How does a small helical protein grip a surface made largely of short, nonpolar side chains? That was the problem posed by a site on a STAS domain-containing protein from Dyella. Its helices displayed mostly alanine, leucine and valine, with a phenylalanine in a nearby loop and only scattered groups able to form hydrogen bonds or salt bridges.

The target sequence was: MNAASAAVRIDEATPGSVRVSGELTFGNAAAALAAIGAAVGRDGRSVLDLSGITRSDSAGLACVLAVLAQSAERGRKLSVQNMPEGMHLLASVCEVEGLMV

The starting design, a 93-residue minibinder, was: SILKKLLREPLEKLKRLEVEDTPESLKILKELVKELMKKIKPDMSDEEIVEIMKKEAEKLVEKYKKYPKEMIEYIIVVAIARIIAIVLILRSQ

Structure prediction before any mutation:
């Protein structure tokens, strides 16, 4: 698979939650935003579960923040859970951690 | 709003750049985000926010002219995407 184009895998089976797996990086951030945003929006999900994310970068963090922004624009609070350690560290140094809980 | 339209567009550009995070790019990214967050308030008009982002991006390009162009573009695109998201989140609170 072209790593830059590899889609994240999305699991909507748990009510109220969307679980995302795979890598979330510069190569797929725009496609991931569209797919995750649609999944979160279908039933007004309140949790974005990142436990399956194995690698991310600065673009991945921007994607997650963009999903949160879309949810917020619809009047819904979306909480991020199980941030990968690298993303958590990046969010901390960029002082955006508080927007994600 | 203008910012809503711009939420996705910066991320689309990233596919072409094929640039990865490095300690140096993260440091420069942090610098740009800090400057933008200092100057941008959520209650500003979209047009004013876009103008600030453009001016800071131009300053960054000039400051880091000796760096690979793709690296600086990546930093700017990621910073802009973040700032737009942050503003939209803050406006909704």
């Amino acid at each position: 698979m072209n790593a830059a184009s590899a889609a994240v895998r999305i699991d909507e089976a748990t009510p109220g939650s969307v679980r995302v797996s795979g890598e979330l990086t510069f190569g797929n951030a725009a496609a991931a935003l569209a797919a995750i945003g649609a999944a979160v929006g279908r039933d007004g999900r309140s949790v974005l579960d990142l436990s399956g994310i194995t690698r991310s970068d600065s673009a991945g963090l921007a994607c997650v923040l963009a999903v949160l922004a879309q949810s917020a624009e619809r009047g819904r609070k979306l909480s991020v859970q199980n941030m990968p350690e690298g993303m958590h560290l990046l969010a901390s140094v960029c002082e955006v951690e508080g927007l994600m809980v | 709003s203008i910012l809503k339209k711009l939420l996705r567009e910066p991320l689309e550009k990233l596919k072409r750049l094929e640039v990865e995070d490095t300690p140096e790019s993260l440091k420069i990214l942090k610098e740009l985000v800090k400057e933008l967050m200092k100057k941008i308030k959520p209650d500003m008009s979209d047009e004013e926010i876009v103008e600030i982002m453009k001016k800071e991006a131009e300053k960054l390009v000039e400051k880091y002219k000796k760096y690979p162009k793709e690296m600086i573009e990546y930093i700017i695109v990621v910073a802009i995407a973040r700032i737009i998201a942050i503003v939209l989140i803050l406006r909704s609170q």

All structures and outcomes here were computed, with a prediction rather than an assay deciding each ranking.

In the starting model, binder helix 1 lay against target residues including Phe26, Ala30, Leu33 and Ala66. Binder helix 4 followed the target helix that runs from Ser58 to Glu73, and Asp21, in a binder loop, met target Ser58. Each trial made one mutation in the working design, the best variant up to that point, and was judged against it.

The first trial, Ala85Ile in helix 4, ranked far lower than the start. The alanine's methyl group had rested against target Leu65, whereas with isoleucine the binder could not be placed with confidence. Closely packed helices leave little space between them, and a larger, branched side chain probably did not fit.

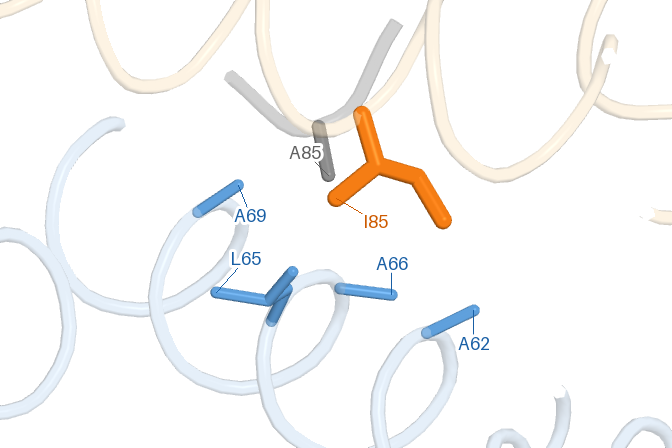
Ala85Ile is shown with the old side chain in gray, the new one in orange, and target Ala62, Leu65, Ala66 and Ala69 in blue. The close-ups each come from a single predicted structure, whose polar contacts are dashed; the discussion ignores those that don't recur across predictions.

With Leu11Gly in helix 1, computed binding went down sharply. The leucine had covered target Ala29 and Ala30, and no reliable complex emerged without it. Glycine offers no side chain to bury and also tends to destabilize helices, so either effect could have contributed.

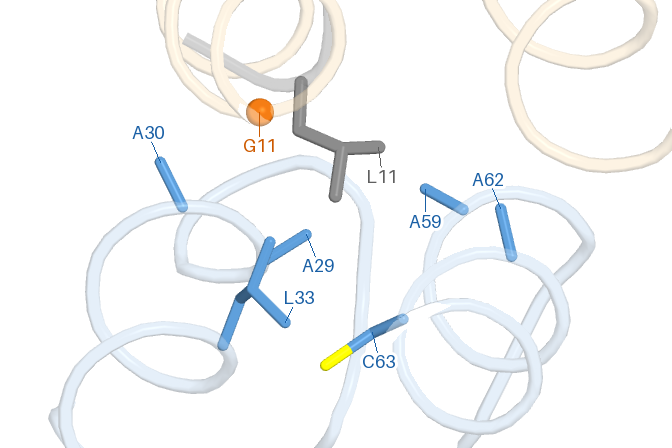
Leu11Gly is shown among target Ala29, Ala30, Leu33, Ala59, Ala62 and Cys63.

One turn along the same helix, Leu14Trp underperformed badly in silico. Leucine had sat against target Phe26 and Ala59, while the tryptophan variant had no well-defined position on the target. Both side chains are hydrophobic, which suggested that the size and rigidity of the indole ring were the difficulty.

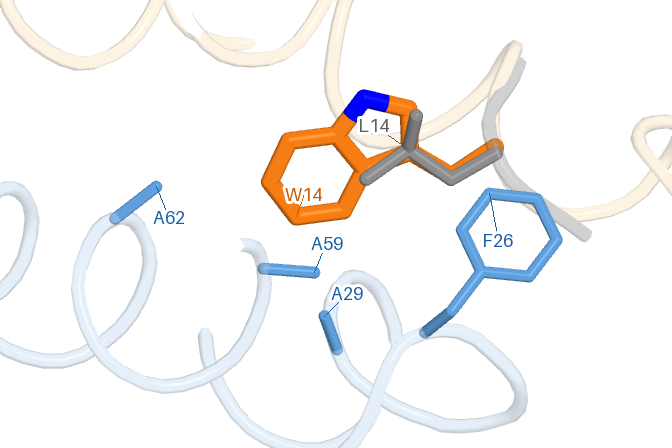
Leu14Trp appears beside target Phe26, Ala29, Ala59 and Ala62.

The fourth trial, Ala85Tyr, ranked far lower. The alanine's contact with target Leu65 gave way to an uncertain arrangement of the two proteins. Tyrosine differs from isoleucine in shape and polarity, so the bulk they share was the simplest explanation for both results.

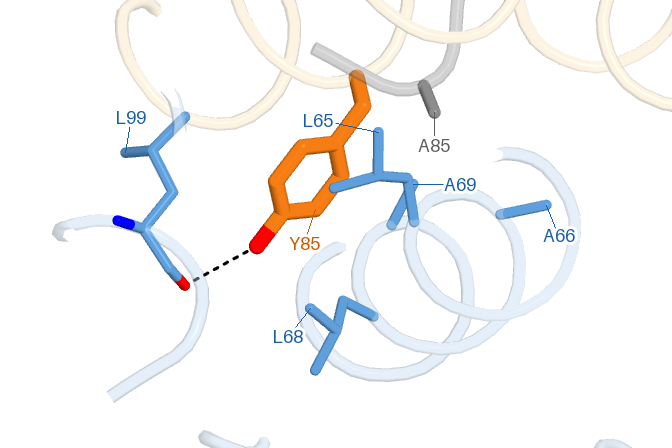
Ala85Tyr is drawn with target Leu65, Ala66, Leu68, Ala69 and Leu99.

Ile89Trp, near the end of helix 4, sent computed binding steeply down. Isoleucine had nestled against target Leu68 and Ala69, but the mutant yielded no trustworthy binding geometry. This nonpolar patch apparently accepted a compact aliphatic group more readily than a broad double ring.

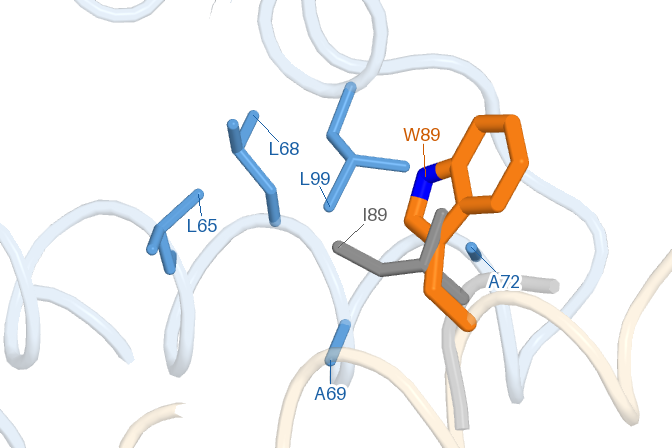
Target Leu65, Leu68, Ala69, Ala72 and Leu99 are shown around Ile89Trp.

Next came Leu7Ala in helix 1, which ranked far below the working design. Leucine had reached target Ala66, whereas alanine made no consistent contact. Binder Lys30 gained a contact with target Val93, evidently without making up the loss. Because a target alanine projects so little, the binder probably had to supply the length needed to meet it.

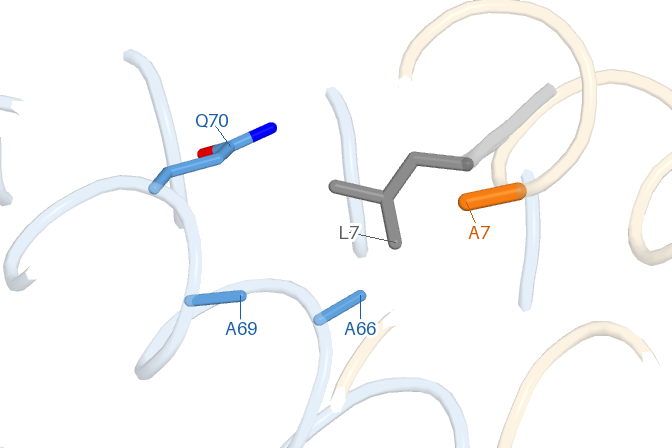
Leu7Ala is shown opposite target Ala66, Ala69 and Gln70.

The loop mutation Asp21Leu underperformed in silico by a wide margin. Aspartate had lain against target Asp57 and Ser58, hydrogen-bonding to both the backbone and the side chain of the serine. With leucine, the docking became unreliable. A hydrocarbon side chain cannot accept hydrogen bonds, so the mutation likely removed a polar anchor.

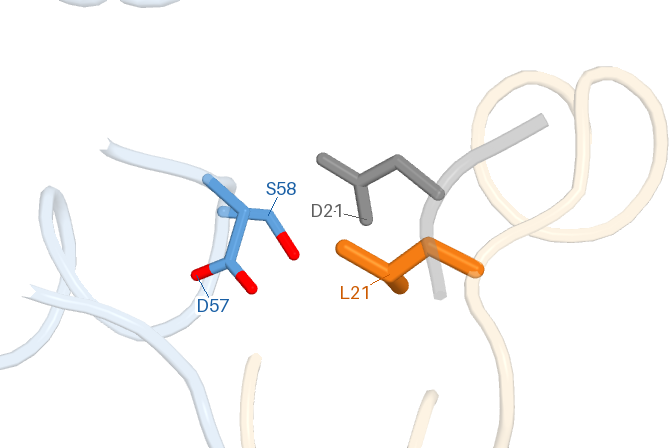
Asp21Leu appears next to target Asp57 and Ser58.

In the eighth trial, Leu11Phe ranked higher than the start. Phenylalanine kept the leucine's contacts with target Ala29 and Ala30 and extended to target Leu33, Ala62, Cys63 and Ala66. The ring seemed to fill a hollow between target helices, lined mostly by small residues, that leucine had only partly occupied. Elsewhere, binder Glu12 and Lys15 drew away from target Ala30 and Gly27, respectively, and binder Arg82 lost its hydrogen bond to the backbone of target Ser58. The added packing apparently outweighed these losses, and Leu11Phe entered the working design.

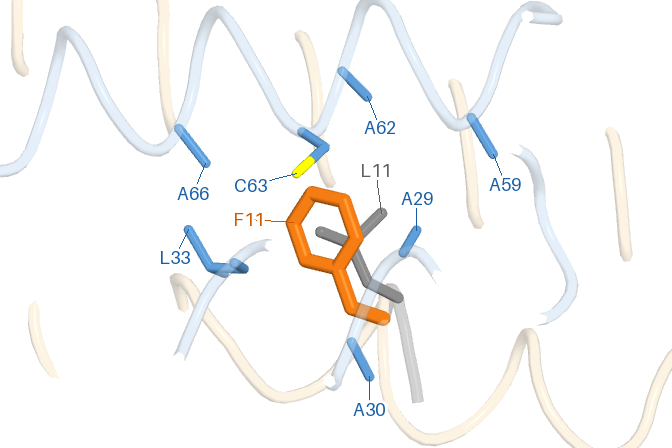
Leu11Phe is shown among target Ala29, Ala30, Leu33, Ala59, Ala62, Cys63 and Ala66.

On this new background, Leu7Ser brought computed binding down. Like alanine, serine failed to maintain the leucine's contact with target Ala66. Binder Arg8 also left target Leu33, although binder Arg82 recovered its backbone hydrogen bond to target Ser58. The two short replacements together pointed to a need for nonpolar reach at position 7.

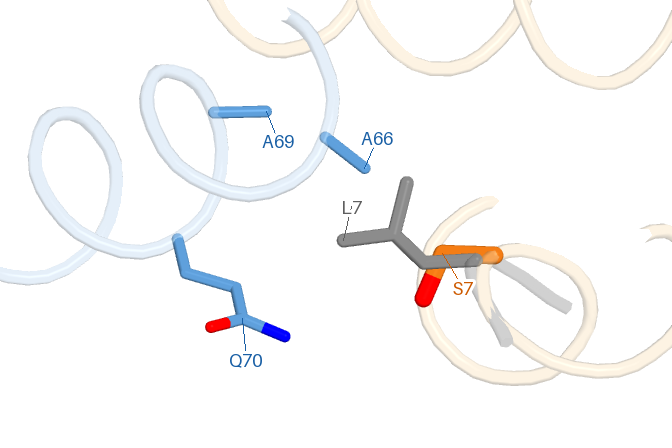
Leu7Ser is drawn with target Ala66, Ala69 and Gln70.

The tenth trial, Ala85Met, ranked far lower. Where alanine had fitted against target Leu65, methionine left the placement of the binder unresolved. Methionine is unbranched and flexible and can often adapt to an awkward cavity, so this result strengthened the inference that there was simply no spare volume.

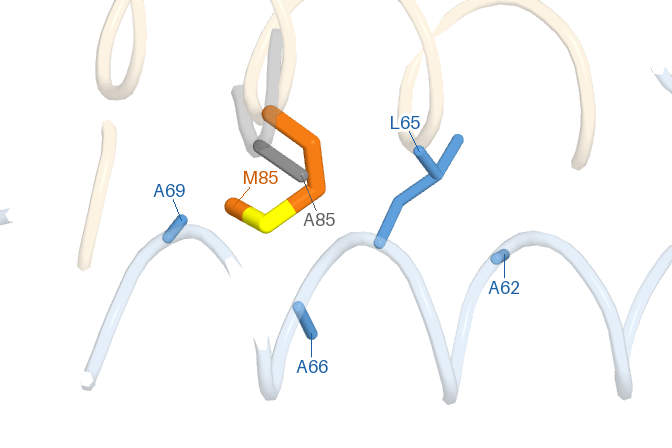
Ala85Met appears against target Ala62, Leu65, Ala66 and Ala69.

Lys4Asn, near the beginning of helix 1, left computed binding essentially unchanged. The lysine's salt bridge to target Glu73 was replaced by a hydrogen bond and packing with the same residue, while binder Asp21 lost touch with target Asp57. A neutral polar partner seemed to serve about as well as a charged one, as often happens where water competes for the charges. The working design kept Lys4.

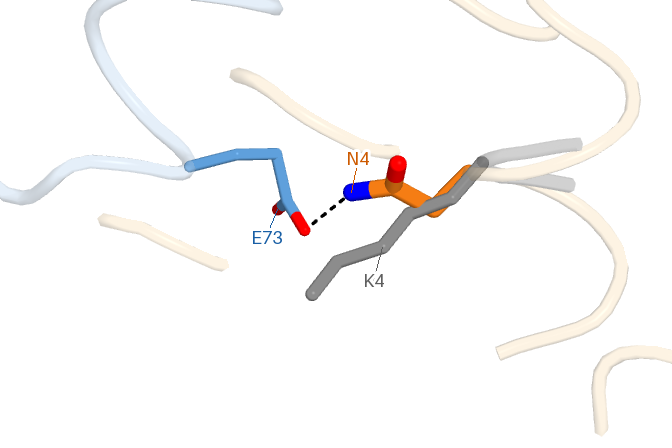
Lys4Asn is shown beside target Glu73.

Ala81Asn in helix 4 underperformed heavily in silico. Old and new side chains alike only grazed target Ala62. Binder Arg82 gained a contact with target Cys94 and binder Arg8 lost one with target Leu33, but these shifts did not explain so large a drop. Asparagine's weak helix-forming tendency, or the cost of partly burying its amide, may have been responsible.

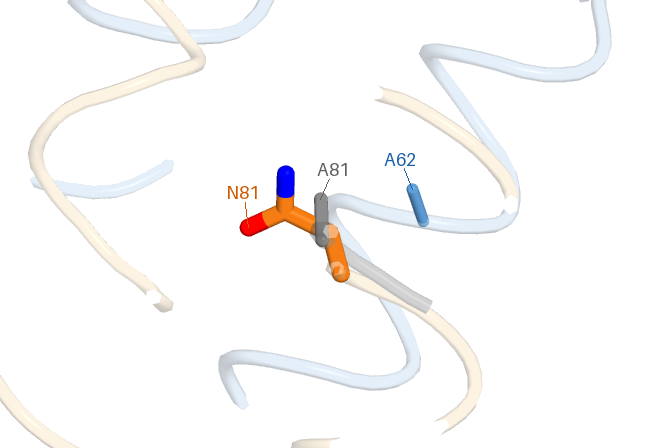
Ala81Asn is shown near target Ala62.

Farther along helix 4, Leu88Arg ranked far lower. Arginine preserved the leucine's packing against target Ala69 and Glu73 and even added a salt bridge to the glutamate. However, binder Arg8, Phe11 and Asp21 lost their respective contacts with target Leu33, Ala66 and Asp57. The new ion pair may have come at the price of a poorer fit across the interface.

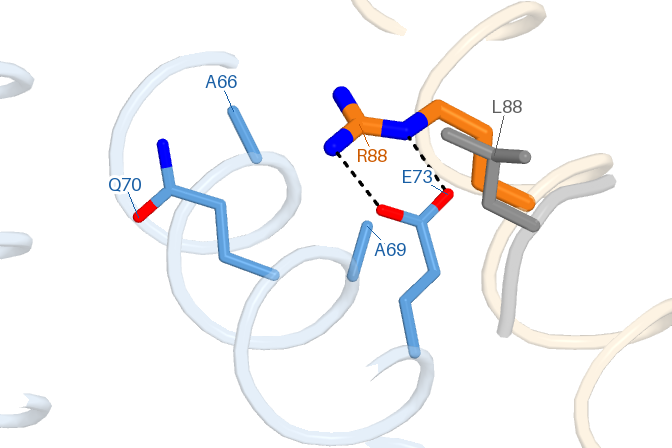
Leu88Arg is drawn with target Ala66, Ala69, Gln70 and Glu73.

When Leu88His was tried, computed binding went far down. Histidine also lay against target Ala69 and Glu73, and it hydrogen-bonded to the latter. In addition, binder Leu7 reached target Ala69, and binder Arg82 bonded to the backbone of target Ser58. The contacts alone did not account for the drop. Since both polar replacements fared poorly despite an added bond, leucine's hydrophobic character or shape was probably what mattered.

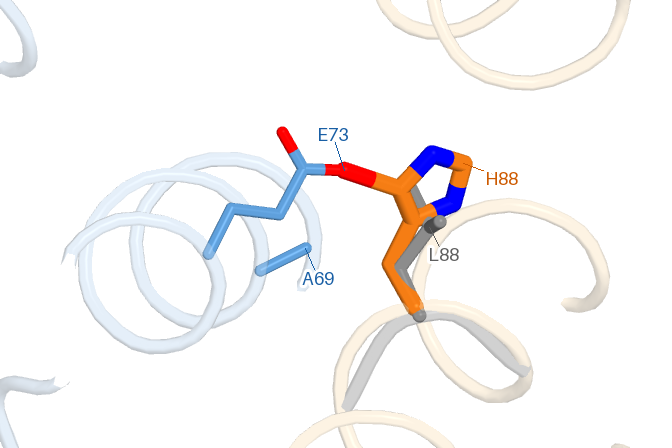
Leu88His appears beside target Ala69 and Glu73.

Arg8Lys in helix 1 outperformed the working design in silico. Arginine had leaned on target Leu33 and Ala34, whereas lysine merely brushed target Leu33 and Gln70, and binder Lys15 picked up a contact with target Ala30. These changes offered no clear reason for the gain, though a slimmer side chain of the same charge may have let the helix settle more comfortably. Lys8 was carried forward with Phe11.

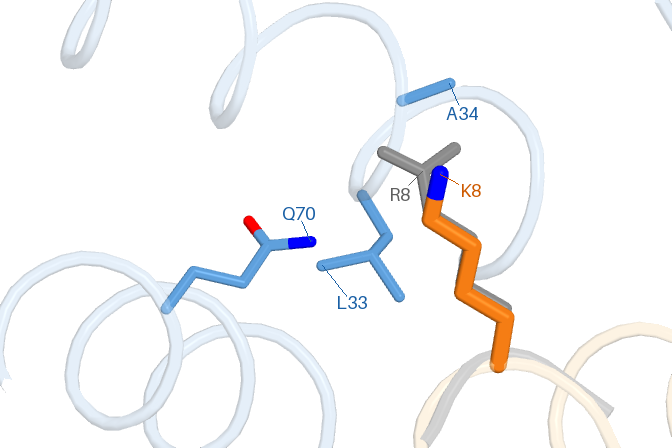
Arg8Lys is shown with target Leu33, Ala34 and Gln70.

With Arg82Ile in helix 4, computed binding went up. In the working design the arginine had touched only target Leu65, while isoleucine engaged target Ala62 as well. Binder Leu7, Lys8 and Glu12 gained contacts with target Gln70, Leu33 and Ala30, respectively, and binder Lys15 and Val78 lost theirs with target Ala30 and Ala59. A hydrocarbon side chain plausibly suited this nonpolar patch because it spared the cost of drawing a charge away from water. Ile82 joined the working design.

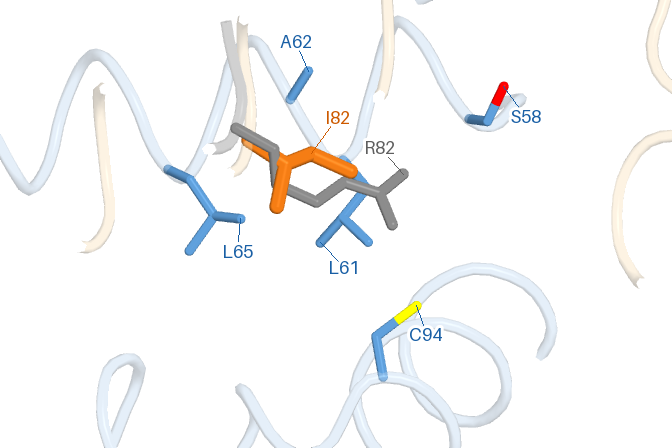
Arg82Ile is shown among target Ser58, Leu61, Ala62, Leu65 and Cys94.

The seventeenth trial, Ala85Trp, ranked far lower. Alanine had still rested on target Leu65, and tryptophan produced no credible model of the complex. The largest side chain thus behaved like isoleucine, tyrosine and methionine, consistent with a size limit that had persisted through the changes nearby.

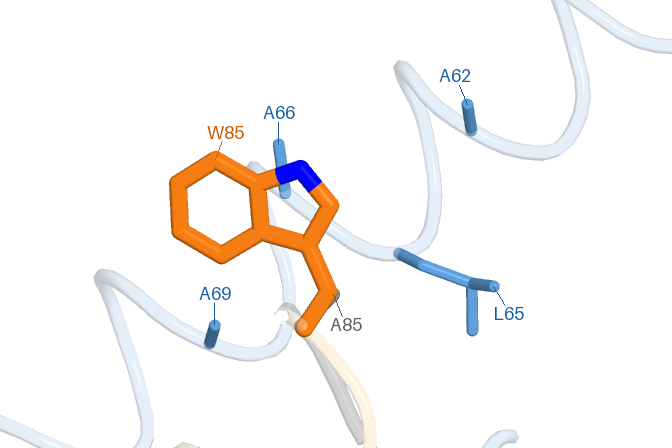
Ala85Trp is drawn against target Ala62, Leu65, Ala66 and Ala69.

In the loop, Asp21Glu ranked about level with the working design. Glutamate retained the packing against target Asp57 and Ser58 and the hydrogen bonds to the serine, while avoiding the aspartate's close approach to the like charge of target Asp57. Binder Lys15 and Lys34 gained contacts with target Ala30 and Val93, and binder Tyr74 hydrogen-bonded to target Ser58, but the helix 1 contacts that had arrived with Ile82 disappeared. Set beside Asp21Leu, the result suggested that hydrogen bonding mattered more than exact side-chain length. Asp21 was retained.

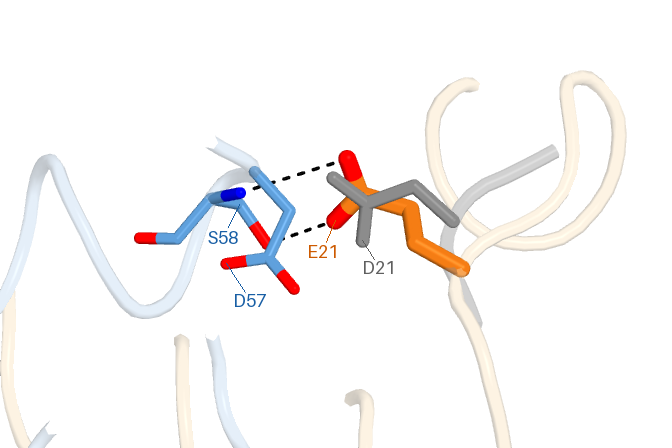
Asp21Glu appears next to target Asp57 and Ser58.

The best design overall combined Leu11Phe, Arg8Lys and Arg82Ile. It ranked far higher than the start, and its interface was predicted with confidence.

Its sequence was: SILKKLLKEPFEKLKRLEVEDTPESLKILKELVKELMKKIKPDMSDEEIVEIMKKEAEKLVEKYKKYPKEMIEYIIVVAIAIIIAIVLILRSQ

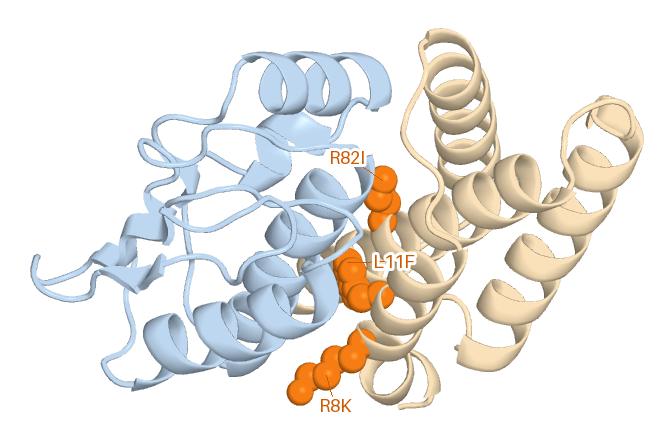
The whole final complex is shown with the target in pale blue, the binder in pale orange, and the side chains from Arg8Lys, Leu11Phe and Arg82Ile as orange spheres.

Taken together, the predictions favored a nonpolar binding face sized closely to the target's contours. On binder helix 1, this meant phenylalanine at position 11 to span the hollow between target Ala30 and Ala62, leucine at 7 to reach target Ala66, and leucine at 14 against target Ala59. Lysine was preferred to arginine at position 8, while position 4 accepted lysine or asparagine opposite target Glu73. On binder helix 4, the favored set was isoleucine at 82 and 89, leucine at 88, and alanine at 81 and 85, facing the target helix that bears Ala62, Leu65 and Ala69. A carboxylate at binder position 21, from aspartate or glutamate, supplied the hydrogen bonds to target Ser58.

The predictions disfavored bulk at binder position 85, asparagine at 81, tryptophan at 14 or 89, shortened side chains at 7 or 11, and leucine in place of the acid at 21. They also weighed against trading binder Leu88 for a polar residue, even one that formed a new bond to target Glu73.